Side-chain swaps in a nanobody against a RelE/StbE family toxin

The starting design is a 125-residue nanobody (VHH) that sets all three CDR loops against the helices and strands of its target, a RelE/StbE family addiction module toxin from Bacillota. Nothing here is measured: every structure and outcome is a prediction.

Target sequence: MKYKIRINPMAIADVQEIKTYIAEDNPEAAIQMGAVIYSKIENLADFPEMGVSLGAKINLKTDYRFLVCGAYLVFYKIEGEFVSVYRILNGARDYLTVLFSEESSEN

Starting nanobody: QVQLQESGGGLVQPGGSLRLSCAASGFPFDGYYMSWVRQAPGEGREWVSYISMTLRSTYYADSVKGRFTIARDNVKNTLYLLMDSLKSDDTAVYYCARADGYAGGPIFREEDYVWGQGTQVTVSS

Predicted complex (target, then binder):
Amino acid sequence: MKYKIRINPMAIADVQEIKTYIAEDNPEAAIQMGAVIYSKIENLADFPEMGVSLGAKINLKTDYRFLVCGAYLVFYKIEGEFVSVYRILNGARDYLTVLFSEESSEN
Amino acid sequence: QVQLQESGGGLVQPGGSLRLSCAASGFPFDGYYMSWVRQAPGEGREWVSYISMTLRSTYYADSVKGRFTIARDNVKNTLYLLMDSLKSDDTAVYYCARADGYAGGPIFREEDYVWGQGTQVTVSS
């Protein structure tokens, strides 16, 4: 059974920021990076567990997983029949603060 | 501002064909699944088809499988529906739609989508 992909608007905005940043120096590379990111996300419909478990990686209780896409990490969760993509962030960034600040702000 | 503008509807005889277009603006079109949804007179909205952002994944309602084809052009930010072998049951207003929130598969809740204005398709002998 294929999982259903859903992408948070914040993650879509993250891709637009990445493309804008890259395009300042190389517009063609920006287009390619966007296409690669979305292609890797769509692979999760067939292989939802292919990403790295964040909890196991940093010894923390969380359901986050991530894909590596160049310098960027695609953060997602497996939620029932869905794969939910939440953020797409540079791996050198303090992404834990970004991820868990957003989760804690949900009421 | 998110805008979805449908066109290409019209009057056609049974067995005929039509091509619908939806021009999209005001959002990153290439990051969203896009959908066609129709509403026949006096009926609720029926989910016809969707297509993923990379074009690799498509869905069709059983009532239209083999007759309708969804496509998208991420350069022109345009969604298409090619309708072949049209029947009187296909008479409806056809809406282009994008999820409000997560991009995703078919959800039968109208409040969860951003809608175009619709284009009328009439199949009549």

Numbering is sequential along each chain, with no antibody scheme. In CDR1, P28 rests on target I12 and Q16, Y32 also meets I12, and D30 forms a salt bridge with target K19. In CDR2, S52 and T54 hydrogen-bond to target E42, M53 and T54 lie against target Y38, and R56 hydrogen-bonds to target N43 and the S39 backbone. In CDR3, Y102 covers target R6, I7 and N8, while A103 pairs backbone to backbone with target I7.

1. The first candidate combines R56K and Y102W, and predicted binding improves. K56 loses the arginine's hydrogen bonds in this model and only grazes target S39 and E42. W102 keeps the tyrosine's contacts and extends to target S84 and Y86. The broader ring plausibly helps, though the two swaps are not separated here. Both carry forward in the current lead.

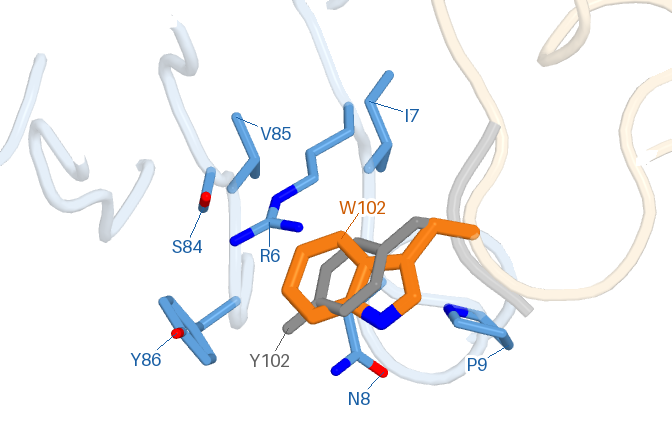
Y102W near target R6, I7, N8, S84 and Y86, with the old side chain gray, the new one orange and target residues blue. These views use one predicted model apiece and draw its polar contacts as dashes; a bond that most other predictions lack is treated as absent in the text.

2. For S52H, predicted binding deteriorates sharply relative to the current lead. Serine hydrogen-bonds to target E42, whereas the histidine variant cannot be placed reliably. A ring may be too bulky where a small hydroxyl fits.

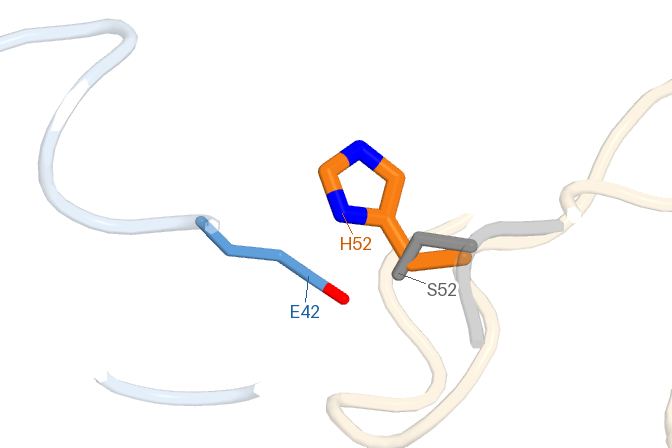
S52H beside target E42, with the variant laid onto the earlier pose.

3. With D30E and Y32L, the modelled interface is much worse than the current lead's. D30 pairs with target K19 and Y32 only brushes target I12, but the variant has no dependable pose. A longer acid might misalign the salt bridge, although either swap could be responsible.

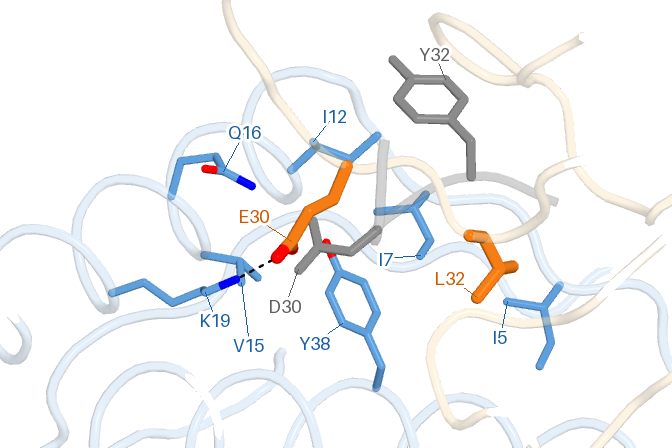
D30E and Y32L with target I12, Q16, K19 and Y38.

4. The computed verdict on M53I with T54I is detrimental. Both original residues lie against target Y38 and E42, and T54 also hydrogen-bonds to E42. Isoleucine has neither threonine's hydroxyl nor methionine's flexibility, but the variant's placement is uncertain and the blame cannot be divided.

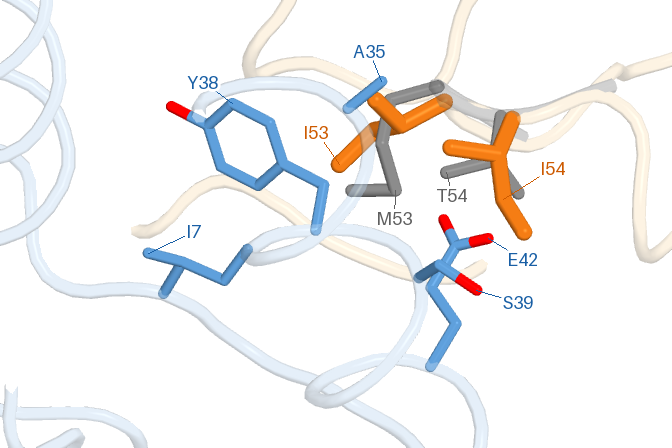
M53I and T54I with target I7, A35, Y38, S39 and E42.

5. The I107G variant is predicted to bind better. Neither residue at this CDR3 position keeps a steady hold on the target, so contacts do not explain the gain. Glycine may let the loop settle more comfortably. The swap joins the current lead.

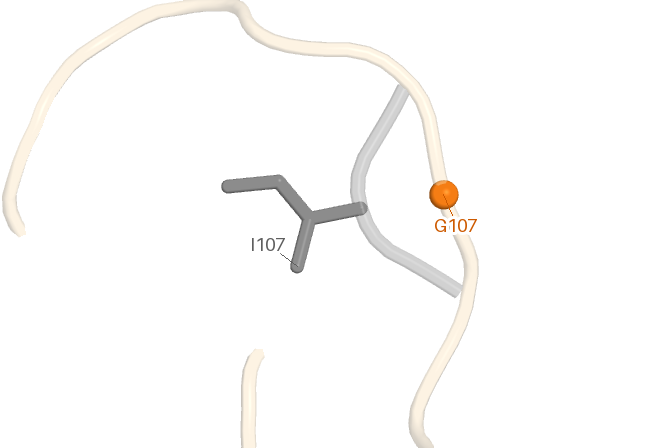
I107G, with no target residue close enough to draw.

6. Next is D30Y, and predicted binding worsens greatly. A neutral ring replaces the acid that pairs with target K19, and no trustworthy pose emerges. Lost charge, added bulk or both could be the cause.

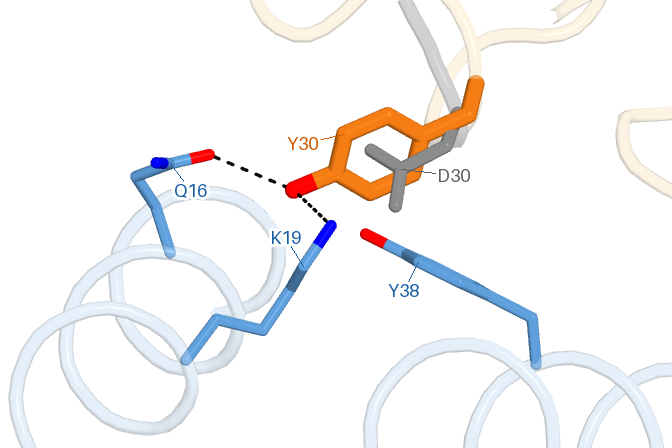
D30Y with target Q16, K19 and Y38.

7. For W102H, expected binding falls far below the current lead's. Tryptophan spans target R6, I7, N8, S84 and Y86, while the histidine variant finds no clear placement. Its smaller, more polar ring probably covers this patch poorly.

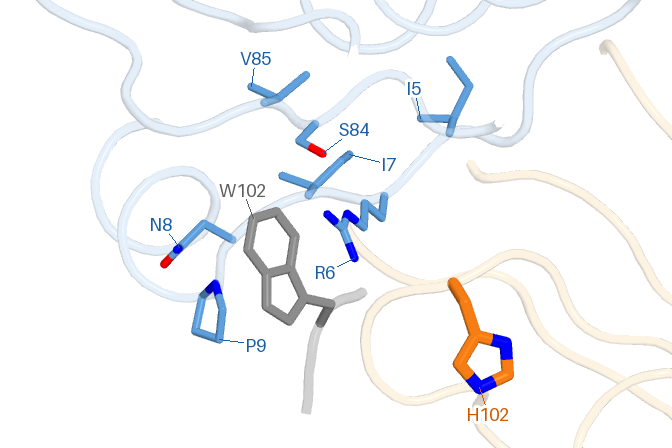
W102H laid onto the earlier pose, near target R6, I7, N8 and S84.

8. T54K gives a much poorer modelled interface. Threonine nestles against target Y38, S39 and E42, bonding to E42 through both backbone and side chain. Lysine might seem a natural partner for that acid, but the pose becomes unreliable, suggesting that a compact fit matters more than opposite charge.

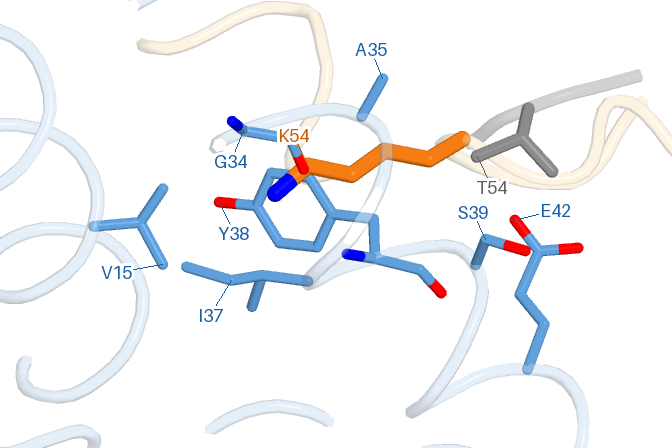
T54K laid onto the earlier pose, near target A35, Y38, S39 and E42.

9. A103Y is computed to be strongly detrimental. Alanine makes the backbone hydrogen bond to target I7 and touches target I12, while tyrosine keeps no lasting contact. The large ring likely prevents the close approach that backbone pairing requires.

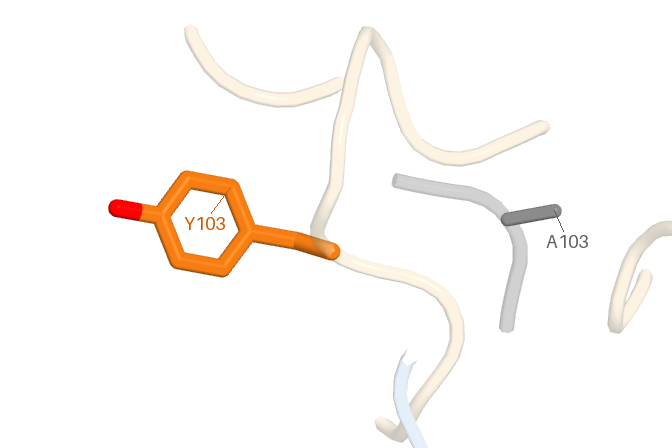
A103Y with the old binder laid onto the new pose and no target residue close enough to draw.

10. The T54H variant is predicted to bind worse. Histidine keeps the backbone bond to target E42 and leans on target A35 and Y38, but loses the side-chain bond to E42 and the packing against S39 and E42. Together with the other swaps here, this points to the value of threonine's small, hydroxyl-bearing side chain.

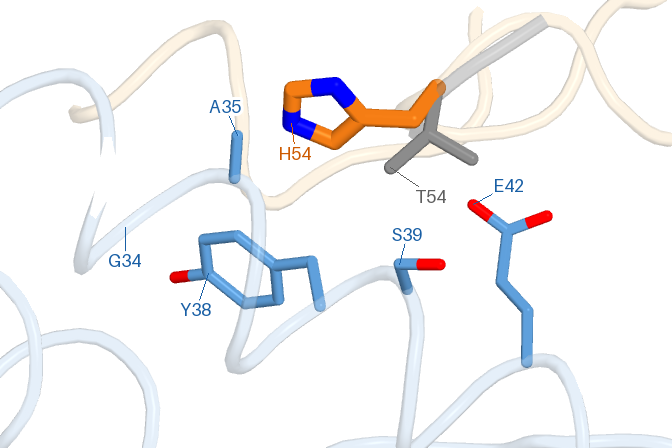
T54H with target A35, Y38, S39 and E42.

11. Here the swap is W102F, and predicted binding worsens. Phenylalanine retains target R6, I7, N8 and Y86 but no longer reaches S84. The penalty is milder than histidine's, consistent with a preference for a large hydrophobic ring.

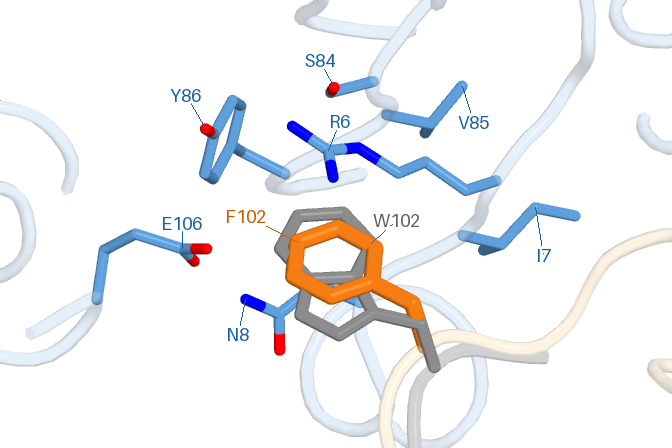
W102F with target R6, I7, N8, S84 and Y86.

12. With D30T, computed binding deteriorates steeply against the current lead. Threonine cannot reproduce the salt bridge to target K19, and the variant's position is unresolved. Since threonine is close to aspartate in size, lost charge is the likelier cause.

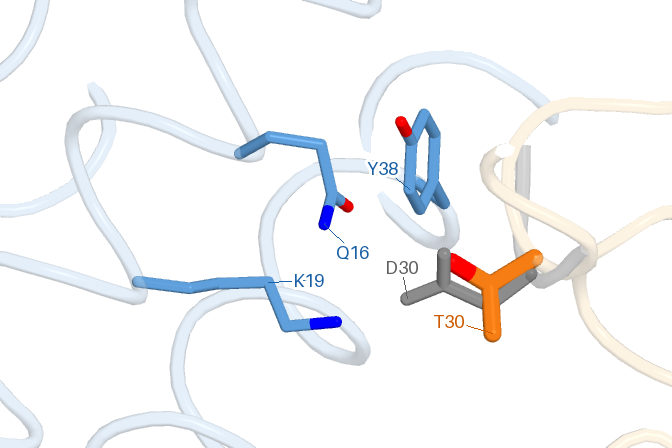
D30T laid onto the earlier pose, near target Q16, K19 and Y38.

13. The modelled interface for M53N is far worse than the current lead's. Methionine lies against target Y38 and E42, with its backbone bonded to E42, while the variant gives no reliable arrangement. Short, polar asparagine is presumably a poor substitute for that nonpolar packing.

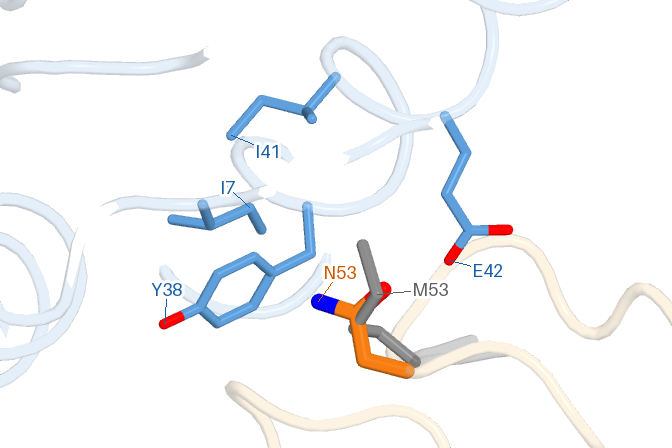
M53N laid onto the earlier pose, near target I7, Y38, I41 and E42.

14. P28E comes out as detrimental in the prediction. Glutamate keeps contact with target I12 and gains a salt bridge to target K19, but gives up target Q16. K19 already has a partner in binder D30, so a second acid may not repay the loss of proline's packing and rigidity.

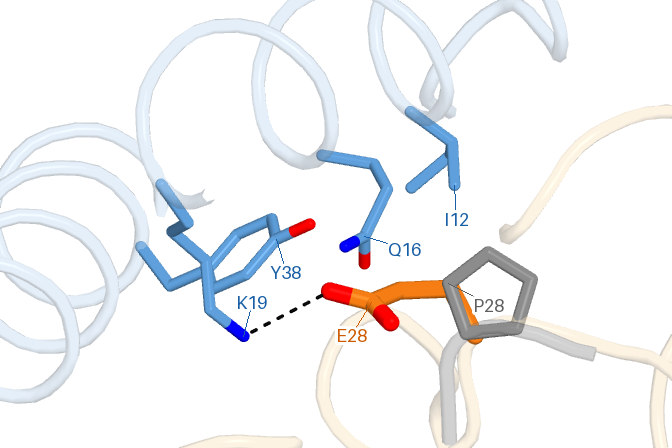
P28E with target I12, Q16, K19 and Y38.

15. The G104E variant is expected to bind about as well as the current lead. Glycine skims target I5, whereas glutamate rests against target R6 without forming a salt bridge. There seems to be room for the side chain but little reward, and G104 stays.

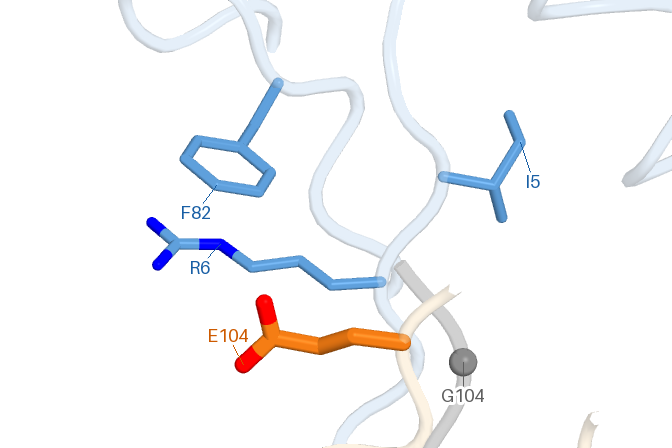
G104E with target I5, R6 and F82.

16. The swap this time is K56D, and predicted binding worsens. In the current lead's model, K56 does hydrogen-bond to target S39 and N43. Aspartate holds neither, and new packing of binder D30 on target Y38 does not compensate. The acid is probably too short, cannot donate those bonds, and may be repelled by target E42.

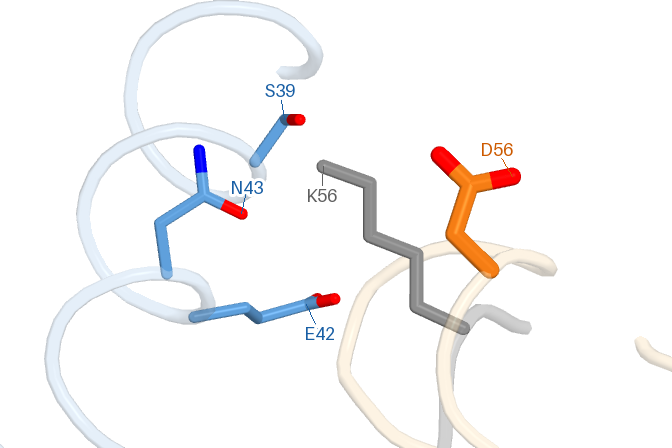
K56D with target S39, E42 and N43.

17. For L55A, predicted binding improves greatly over the current lead. Neither side chain makes steady target contact, though binder F108 in CDR3 now settles against target F82. The benefit looks indirect, perhaps from a shift in how the loops sit, and local contacts do not explain it. A55 carries forward.

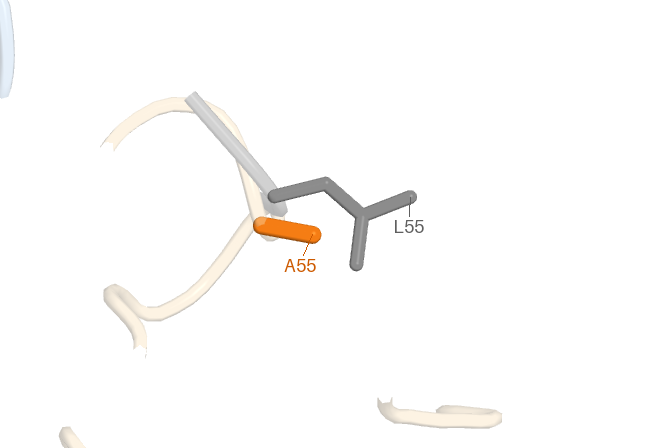
L55A, with no target residue close enough to draw.

18. G31D leaves the modelled interface far worse. Glycine lightly touches target I7, I12 and Y38. Aspartate presses on I12 and Y38, hydrogen-bonds to target Q16 and Y38, and forms a salt bridge with target K19. Meanwhile, binder P28 loses target I12, and binder M53 loses its packing and backbone bond to target E42. The new side chain appears to win its contacts by displacing others.

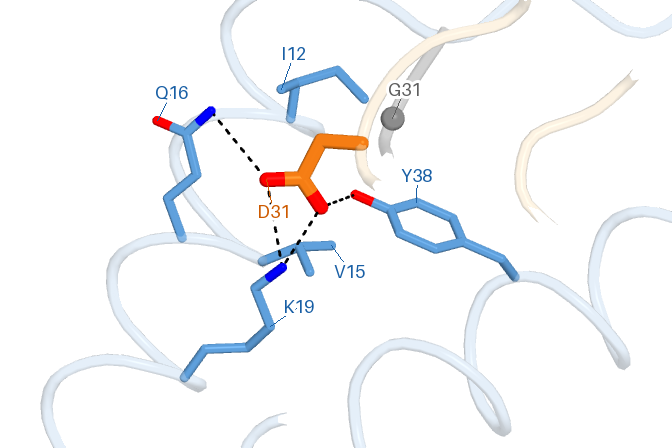
G31D with target I12, Q16, K19 and Y38.

19. The computed verdict on D30G is strongly detrimental. The salt bridge to target K19 disappears, leaving only a glancing contact with target Y38. Glycine adds no bulk, which strengthens the inference that aspartate's charge matters.

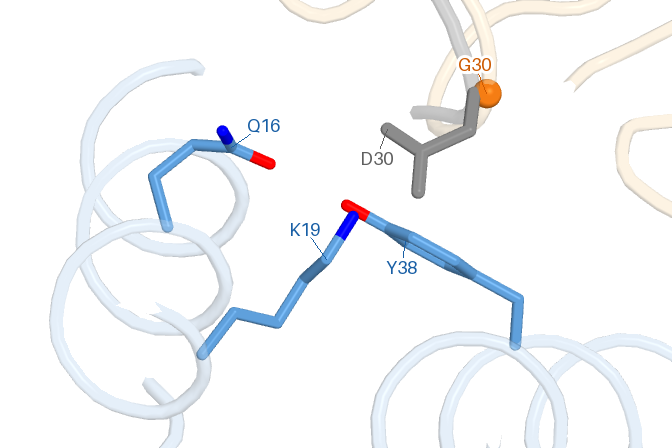
D30G with target Q16, K19 and Y38.

The best design overall is candidate 17, carrying L55A, R56K, Y102W and I107G. Its predicted binding is far better than the starting design's, and its interface is modelled with confidence.

Final nanobody: QVQLQESGGGLVQPGGSLRLSCAASGFPFDGYYMSWVRQAPGEGREWVSYISMTAKSTYYADSVKGRFTIARDNVKNTLYLLMDSLKSDDTAVYYCARADGWAGGPGFREEDYVWGQGTQVTVSS

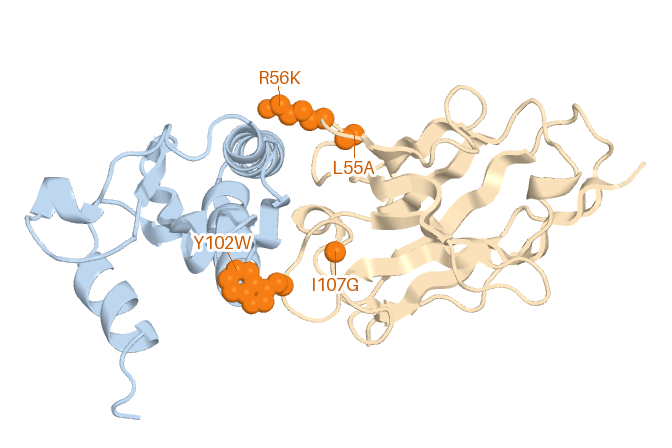
The final complex, with the target pale blue, the binder pale orange and side chains that differ from the start as orange spheres.

Against this target, the predictions favor a CDR1 with aspartate at 30 for target K19, proline at 28 against target I12 and Q16, and glycine at 31. In CDR2, they favor small hydroxyl side chains at 52 and 54 for target E42, methionine at 53 against target Y38, and a long hydrogen-bond donor such as lysine at 56 for target S39 and N43. In CDR3, they favor tryptophan at 102 across the target's strands and a small residue at 103 for backbone pairing with target I7. Away from direct contact, alanine at binder 55 and glycine at 107 do better than the larger hydrophobic residues they replace.

The models argue against removing the binder's charge at 30, shrinking the ring at 102, adding bulk at 52, 54 or 103, and placing acids at 28, 31 or 56. Even a new salt bridge can be a poor trade when it costs existing contacts.